User: Which surface does this nanobody cover on its target, the mercuric ion binding protein from Aquisalimonas?

Target: MKTFTTNAVLATLIGLSWAAAAQGAERTVTLEVEGMTCVTCPYMVEQSLKGVDGVVDASASMETGTAEVTFDDKRAEVEALTSATANAGFPSRVHE

Starting binder: QVQLQESGGGSVQAGGSLKLSCAASGRPISTYPMGWFRQAPGQDREFVATIDIDGSTYYADSVKGRFTISRDNAKNTGYLQMNSLKPEDTAVYYCAAEVTDDDGSGGPQMYWGQGTQVTVSS

The two are predicted to dock like this:
């Protein structure tokens, strides 16, 4: 008499619950950035922002005096963004 | 004062290469920082690369490893070597200089060329 072993051992599909780890939302804000008056200034602003944990992308425009920052809003807050640019020598504030 | 004239733009297939030139006049290119910026339709002019007086170079993350900025002081000309081009590199490319004029009392001023079109087809 043959007994069938249960094939229900693959209950390790728990990994799907971690697809909900995408619950962090990418948020984009525009900062008004002061003092971008040099050819290297946009680079310095972008690097300061990209140094903040949770920032996905940063793009500075010296033409408009702004930076667009995309970040995971569970890891980064806007105050960390404006502090980073200020510490690099570029005071900024959120564009409302 | 400084005048900048870009050249070397054109159309190329994805994966191709182009070398842009920025002929400068008025002041020796060795005495001021210069850079390349680009503008795609409907977007702000974005930073691409700079070279400082001491020869230090800086690149946007989107072009790092593919683009190389340089200059030839004897020819008073800056360059942007663009390799492994992608369709998203399609833009008008501007060279820029940060120069302090003799006749003024102010700090550095930005000078721009007229731009050269780069088109990358897939």
């Amino acid at each position: 008499m043959k007994t069938f072993t249960t094939n229900a051992v693959l209950a390790t599909l728990i990994g799907l619950s971690w697809a909900a780890a995408a619950q962090g939302a990418e948020r984009t804000v525009t900062l008004e950035v002061e003092g971008m008056t040099c050819v290297t200034c946009p680079y310095m602003v972008e690097q300061s922002l990209k140094g903040v944990d949770g920032v996905v992308d940063a793009s500075a425009s010296m033409e408009t005096g702004t930076a667009e920052v995309t970040f995971d809003d569970k890891r980064a807050e806007v105050e960390a963004l404006t502090s980073a640019t200020a510490n690099a020598g570029f005071p900024s504030r959120v564009h409302e | 004062q400084v005048q900048l004239q870009e050249s070397g733009g054109g159309s190329v297939q994805a994966g191709g290469s182009l070398k842009l030139s920025c002929a400068a006049s008025g002041r020796p290119i060795s005495t001021y920082p210069m850079g390349w910026f680009r503008q795609a339709p409907g977007q702000d002019r974005e930073f691409v690369a700079t070279i400082d007086i001491d020869g230090s170079t800086y690149y946007a993350d989107s072009v790092k490893g593919r683009f190389t900025i340089s200059r030839d002081n004897a020819k008073n000309t800056g360059y942007l070597q663009m390799n492994s081009l992608k369709p998203e590199d399609t833009a008008v490319y501007y060279c820029a200089a940060e120069v302090t004029d003799d006749d003024g009392s102010g700090g550095p001023q930005m000078y721009w060329g007229q731009g050269t079109q780069v088109t990358v087809s897939s």

Expert: It covers the target's Cys38 and Val39 loop, the helical residues Thr40, Pro42, Tyr43 and Lys50, and the stretch from Ser61 to Thr64. Numbering is sequential along each chain, without an antibody scheme. All structures and binding outcomes here are computed rather than measured.

User: In the first trial, do Y58R and E98D leave the binder's affinity intact?

Expert: No, predicted affinity drops sharply. In the parent, meaning the best design so far, Tyr58 lies against target Thr40 and Tyr43, while Glu98 touches target Cys38 and Val39 and hydrogen bonds to the Val39 backbone. The variant has no reliable placement, and neither mutation can be blamed alone.

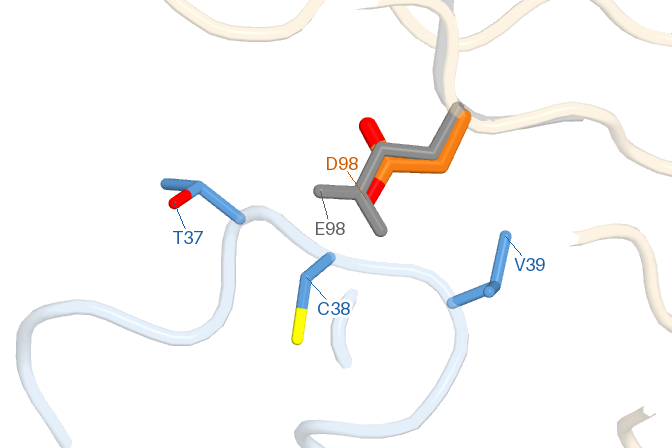
E98D on the parent's pose, with the old side chain gray, the new one orange, and target Thr37, Cys38 and Val39 blue. The close-ups each come from a single predicted structure, whose polar contacts are dashed; the text follows the consensus of the predictions, so the two can differ.

User: Would G107P make binding worse or better?

Expert: Neither, by prediction. This CDR3 position makes no lasting target contact as glycine or proline, and the parent stays.

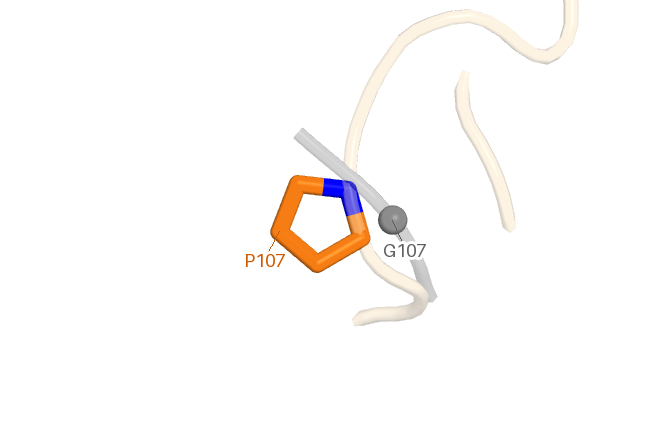
G107P, with no target residue close enough to draw.

User: I'm thinking about Y58G with E98D. Worth it?

Expert: Probably, yes. A gain is predicted, and this becomes the parent. The shorter Asp98 keeps glutamate's contacts, backbone hydrogen bond included. Gly58 only grazes target Tyr43, while binder Thr50 shifts its packing from target Val39 to Thr40 and Tyr43, and binder Asp44 loses target Ser61. Neither mutation earns sole credit, but the comparison implicates Arg58 in the first trial's loss.

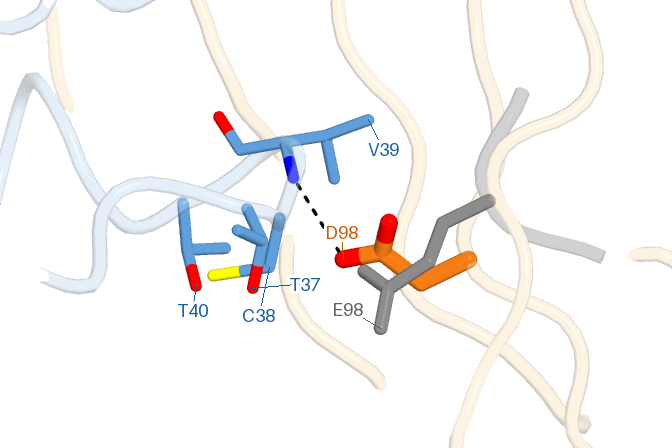
E98D beside target Thr37, Cys38, Val39 and Thr40.

User: How do T50S and G58P look for binding?

Expert: Promising: predicted binding improves, and both CDR2 mutations carry forward. Pro58 restores packing against target Tyr43, while Ser50 only brushes target Val39 and Thr40, giving up threonine's closer packing. Binder Asp44 regains its hydrogen bond to target Ser61. Proline's compact ring may suit the aromatic surface, though the two effects aren't separated.

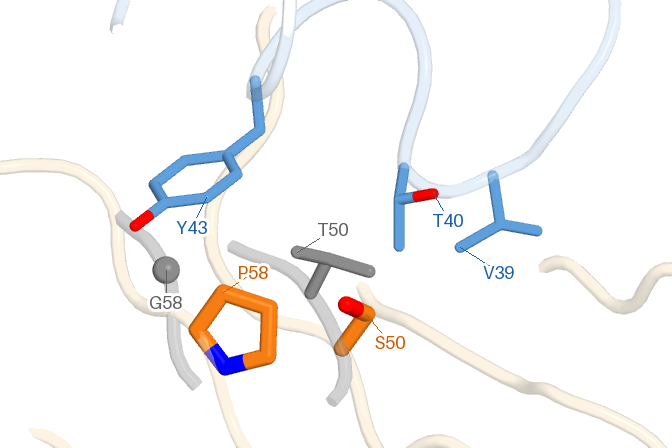
T50S and G58P beside target Val39, Thr40 and Tyr43.

User: What does P33V do to affinity?

Expert: It raises predicted affinity, giving a new parent. In CDR1, Pro33 has no stable target contact, whereas Val33 rests against target Val39, probably adding a useful hydrophobic fit. Binder Ser50 also gains a hydrogen bond to target Thr40.

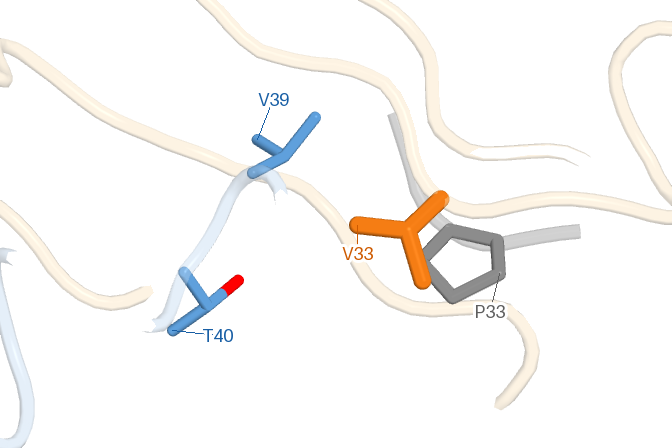
P33V beside target Val39 and Thr40.

User: Does affinity survive S50N, Y59R and A96L?

Expert: No, it is predicted to fall steeply. The parent's Ser50 bonds to target Thr40, while its Tyr59 and Ala96 skim target Tyr43 and Val39, respectively. No trustworthy complex emerges for the variant. Crowding is plausible, but any of the three could be responsible.

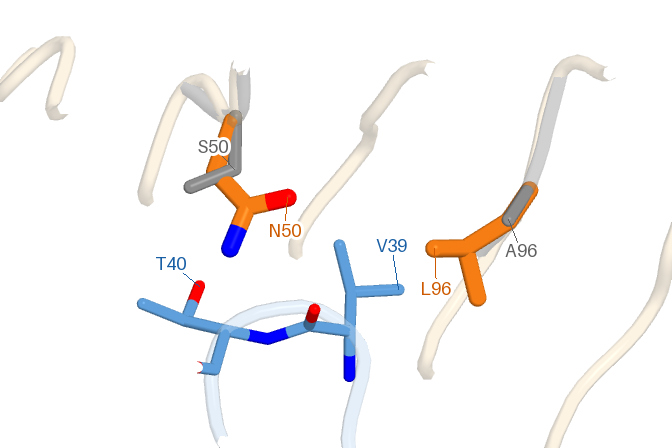
S50N and A96L on the parent's pose, near target Val39 and Thr40.

User: Hypothetically, is the binder better or worse with D98I?

Expert: Much worse in the model, with no dependable pose. Isoleucine's side chain cannot accept the hydrogen bond that binder Asp98 takes from the target's Val39 backbone. That suggests this spot needs a polar partner, despite its hydrophobic neighbours.

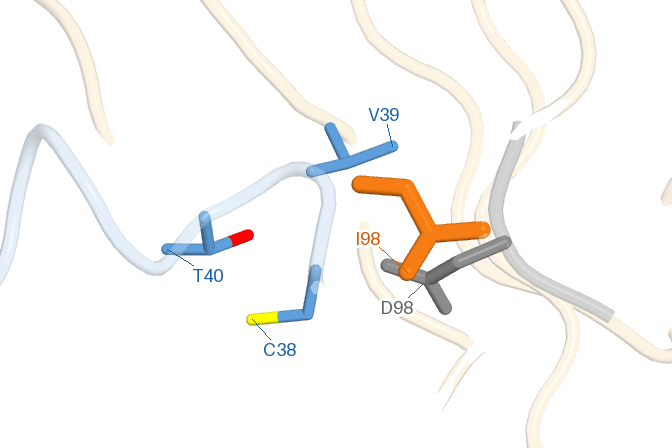
D98I on the parent's pose, near target Cys38, Val39 and Thr40.

User: Is S50E worth a trial?

Expert: Probably not; a large loss is predicted. Binder Ser50 fits beside target Thr40, but with glutamate the binder cannot be placed convincingly. The site probably lacks room for a long, charged side chain.

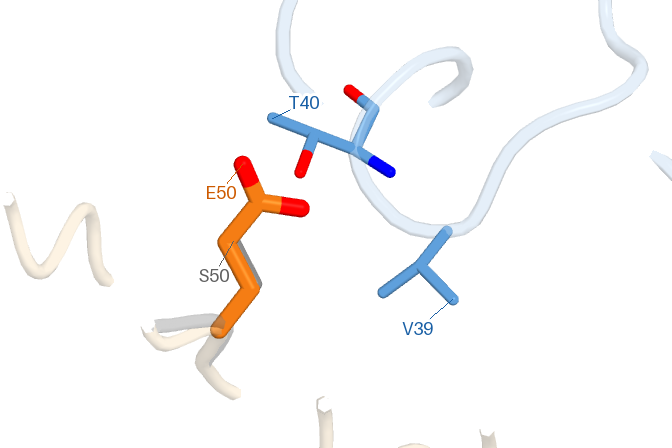
S50E on the parent's pose, near target Val39 and Thr40.

User: How does P28T with V99I look?

Expert: Unremarkable, with predicted binding about the same, so neither is kept. Neither binder position holds a target contact before or after. Binder Met110 loses a contact with target Thr37 at no evident cost.

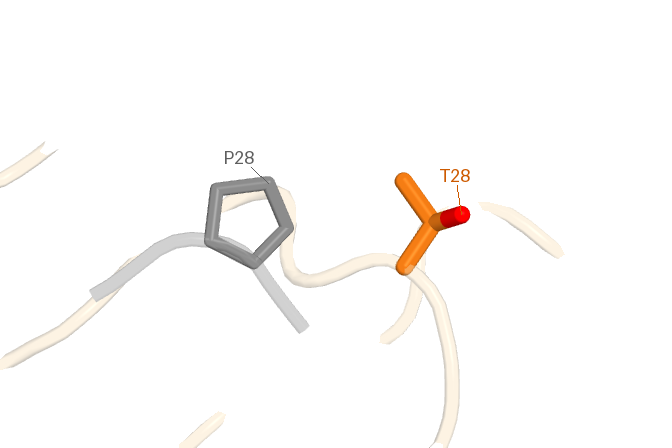
P28T, with the old binder laid onto the new pose and no target residue nearby.

User: What do S50G, P58L and A96F do to affinity?

Expert: They lower it greatly in the prediction, leaving no credible pose. Glycine removes the hydroxyl that bonds to target Thr40, leucine replaces the ring against target Tyr43, and phenylalanine adds bulk where alanine just reaches target Val39. Their separate costs are unknown.

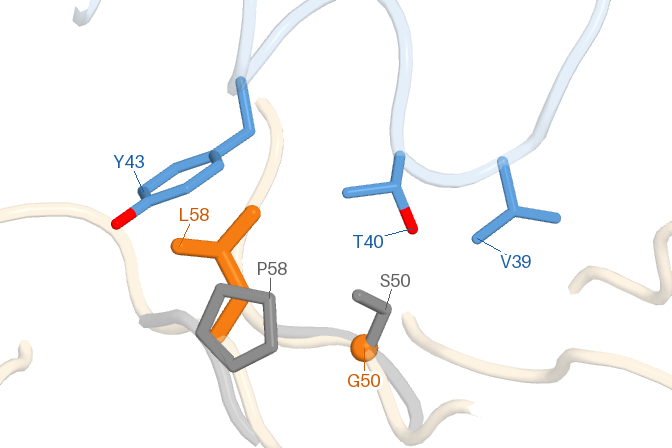
P58L and S50G on the parent's pose, near target Val39, Thr40 and Tyr43.

User: Do Y59M and D98N leave affinity intact?

Expert: No, predicted affinity drops. Binder Met59 grazes target Tyr43 as tyrosine does, Asn98 retains aspartate's packing and hydrogen bond, and Pro58 adds contact with target Thr40. These contacts don't explain the decline, which could come from either mutation.

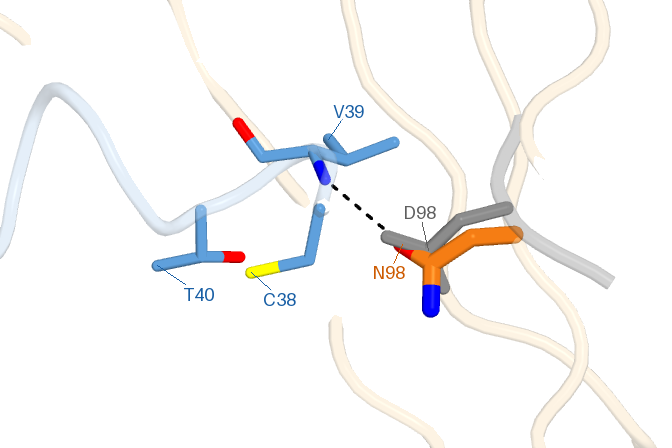
D98N beside target Cys38, Val39 and Thr40.

User: Would A96L alone make things worse or better?

Expert: Far worse, by prediction. Binder Ala96, at the base of CDR3, lightly touches target Val39, and leucine leaves the complex without a reliable arrangement. It probably takes space that Val39 needs, which could also account for the earlier loss with S50N and Y59R.

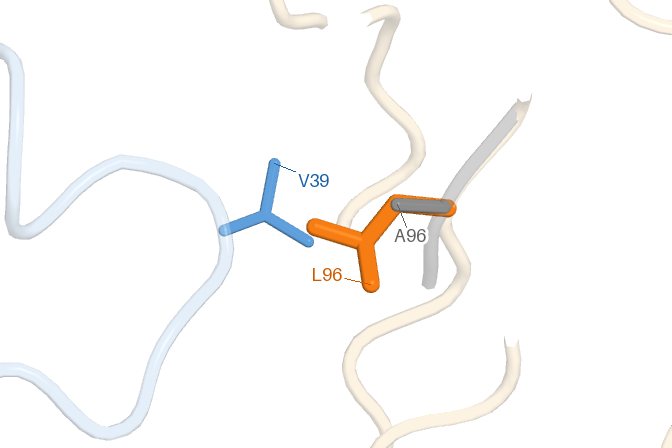
A96L on the parent's pose, near target Val39.

User: I'm considering P58E with Y59R. Worth it?

Expert: Probably not; binding is predicted to fall heavily. The parent's Pro58 leans on target Tyr43 and its Tyr59 brushes it, while the variant's placement is uncertain. Charged side chains may suit this aromatic patch poorly, though neither is tested alone.

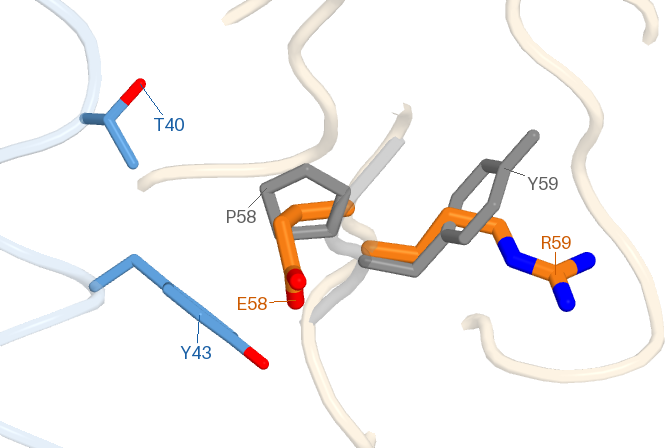
P58E and Y59R on the parent's pose, near target Thr40 and Tyr43.

User: How do T31I, V99I and G107P look together?

Expert: Promising: modelled binding improves, and all three join the parent. None holds a target contact before or after, and binder Met110 loses its contact with target Thr37, so the contacts don't explain the gain. V99I and G107P appear in earlier neutral trials, but that doesn't isolate T31I.

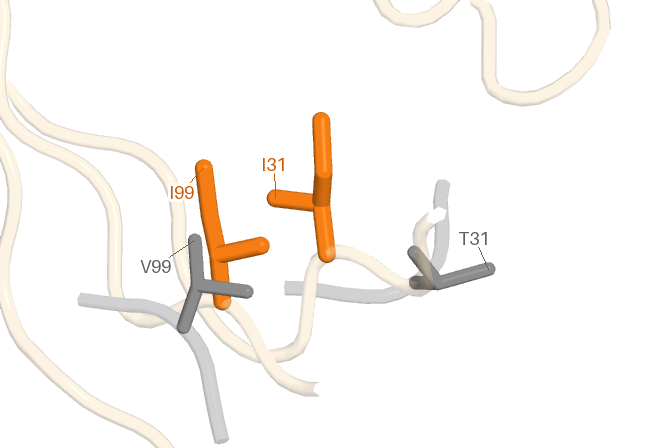
T31I and V99I, with no target residue close enough to draw.

User: What do G35A and Y59N do to affinity?

Expert: They lower predicted affinity sharply. Binder Ala35 presses on target Val39, which glycine only grazes, and Asn59 keeps a faint touch on target Tyr43. Binder Met110 regains target Thr37, but Ser50 loses its bond to target Thr40. The added methyl may disturb the fit, or the binder may need Tyr59 for its own structure.

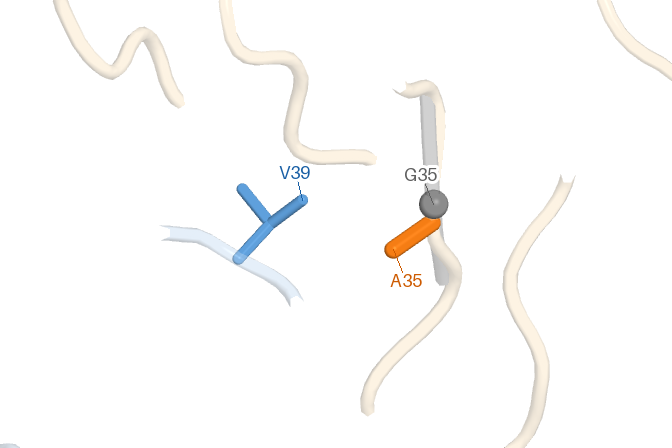
G35A beside target Val39.

User: Would G35V, D98I and M110I help or hurt?

Expert: They are predicted to hurt badly, with no convincing pose. All three binder positions border target Val39, and Met110 also lies against target Cys38 and Met62. D98I is already very damaging alone, so this says little about the other two.

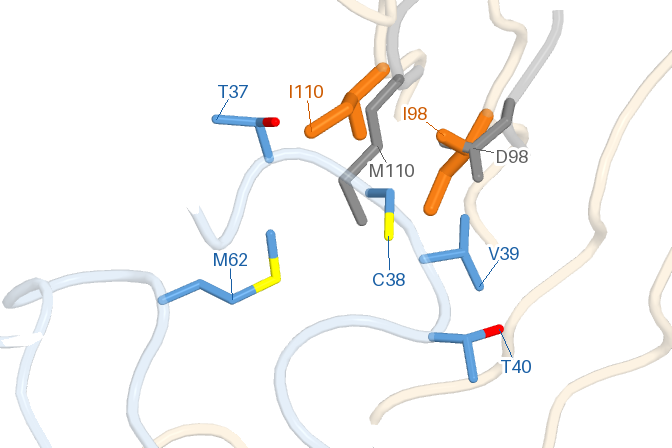
M110I and D98I on the parent's pose, near target Cys38, Val39 and Met62.

User: Are M34R and Y59A worth making?

Expert: Probably not; a large drop is expected. Binder Met34 and Tyr59 only skim target Val39 and Tyr43, respectively, yet the variant cannot be placed reliably. This methionine usually points into a nanobody's core, so arginine might disrupt the fold, though losing the tyrosine could also matter.

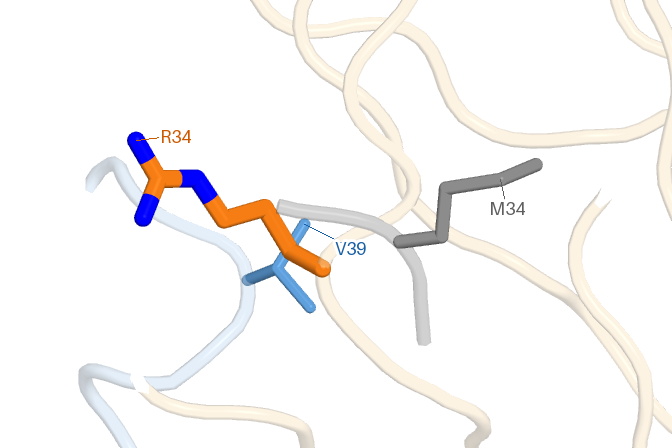
M34R on the parent's pose, near target Val39.

User: How does S50A look for binding?

Expert: Unremarkable: predicted binding holds steady, and the parent keeps serine. Alanine loses the hydrogen bond to target Thr40 and only brushes it and Val39. Small size therefore seems to matter more here than that bond.

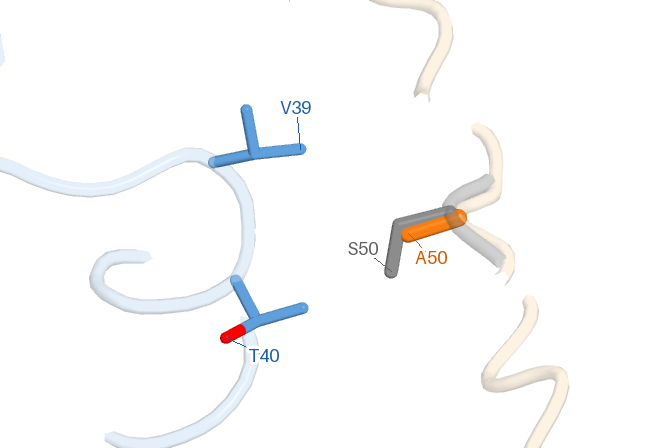
S50A beside target Val39 and Thr40.

User: What does P58T do to affinity?

Expert: It lowers predicted affinity, so proline stays. Both residues sit against target Tyr43, so the contacts alone offer no explanation. Proline may fit the ring better or hold CDR2 in a more useful shape.

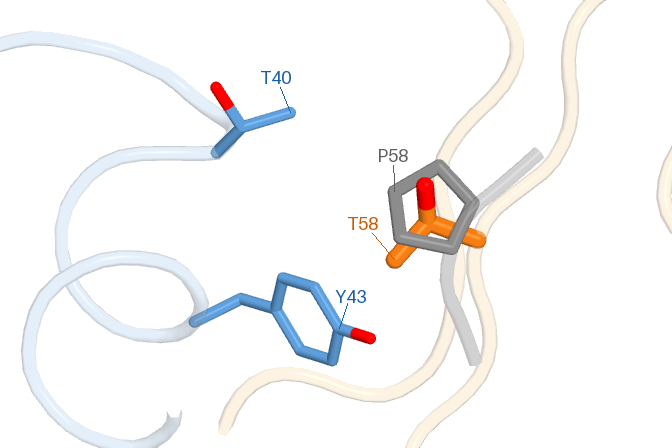
P58T beside target Thr40 and Tyr43.

User: Which design comes out best overall?

Expert: The one carrying T31I, P33V, T50S, Y58P, E98D, V99I and G107P. It is predicted to bind far better than the start, with a confidently modelled interface.

Final binder: QVQLQESGGGSVQAGGSLKLSCAASGRPISIYVMGWFRQAPGQDREFVASIDIDGSTPYADSVKGRFTISRDNAKNTGYLQMNSLKPEDTAVYYCAADITDDDGSGPPQMYWGQGTQVTVSS

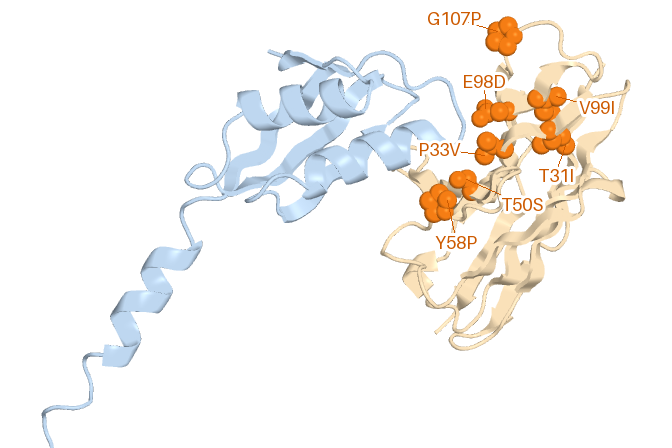
The whole final complex, with the target pale blue, the binder pale orange, and side chains that differ from the start as orange spheres.

User: What does this target want from a binder?

Expert: The predictions favor a hydrophobic surround for target Val39, supplied by binder Val33, Phe37 and Met110, with the latter two also reaching target Met62. They favor a hydrogen bond acceptor, here binder Asp98, at the Val39 backbone. They also favor a small serine or alanine at binder position 50, beside target Thr40, and a compact Pro58 joining binder Phe47 against target Tyr43.

The framework supplies polar contacts that no trial tests directly: binder Asp44 bonds to target Ser61, binder Arg45 makes a backbone hydrogen bond with target Glu63, and binder Asp61 forms a salt bridge with target Lys50.

In the binder, the predictions argue against bulk at 96, a long charged residue at 50, a hydrophobic replacement at 98, and threonine or probably a charge at 58. Changes at Met34, Gly35 and Tyr59 appear only in combinations that fare worse, so keeping those residues is the cautious choice.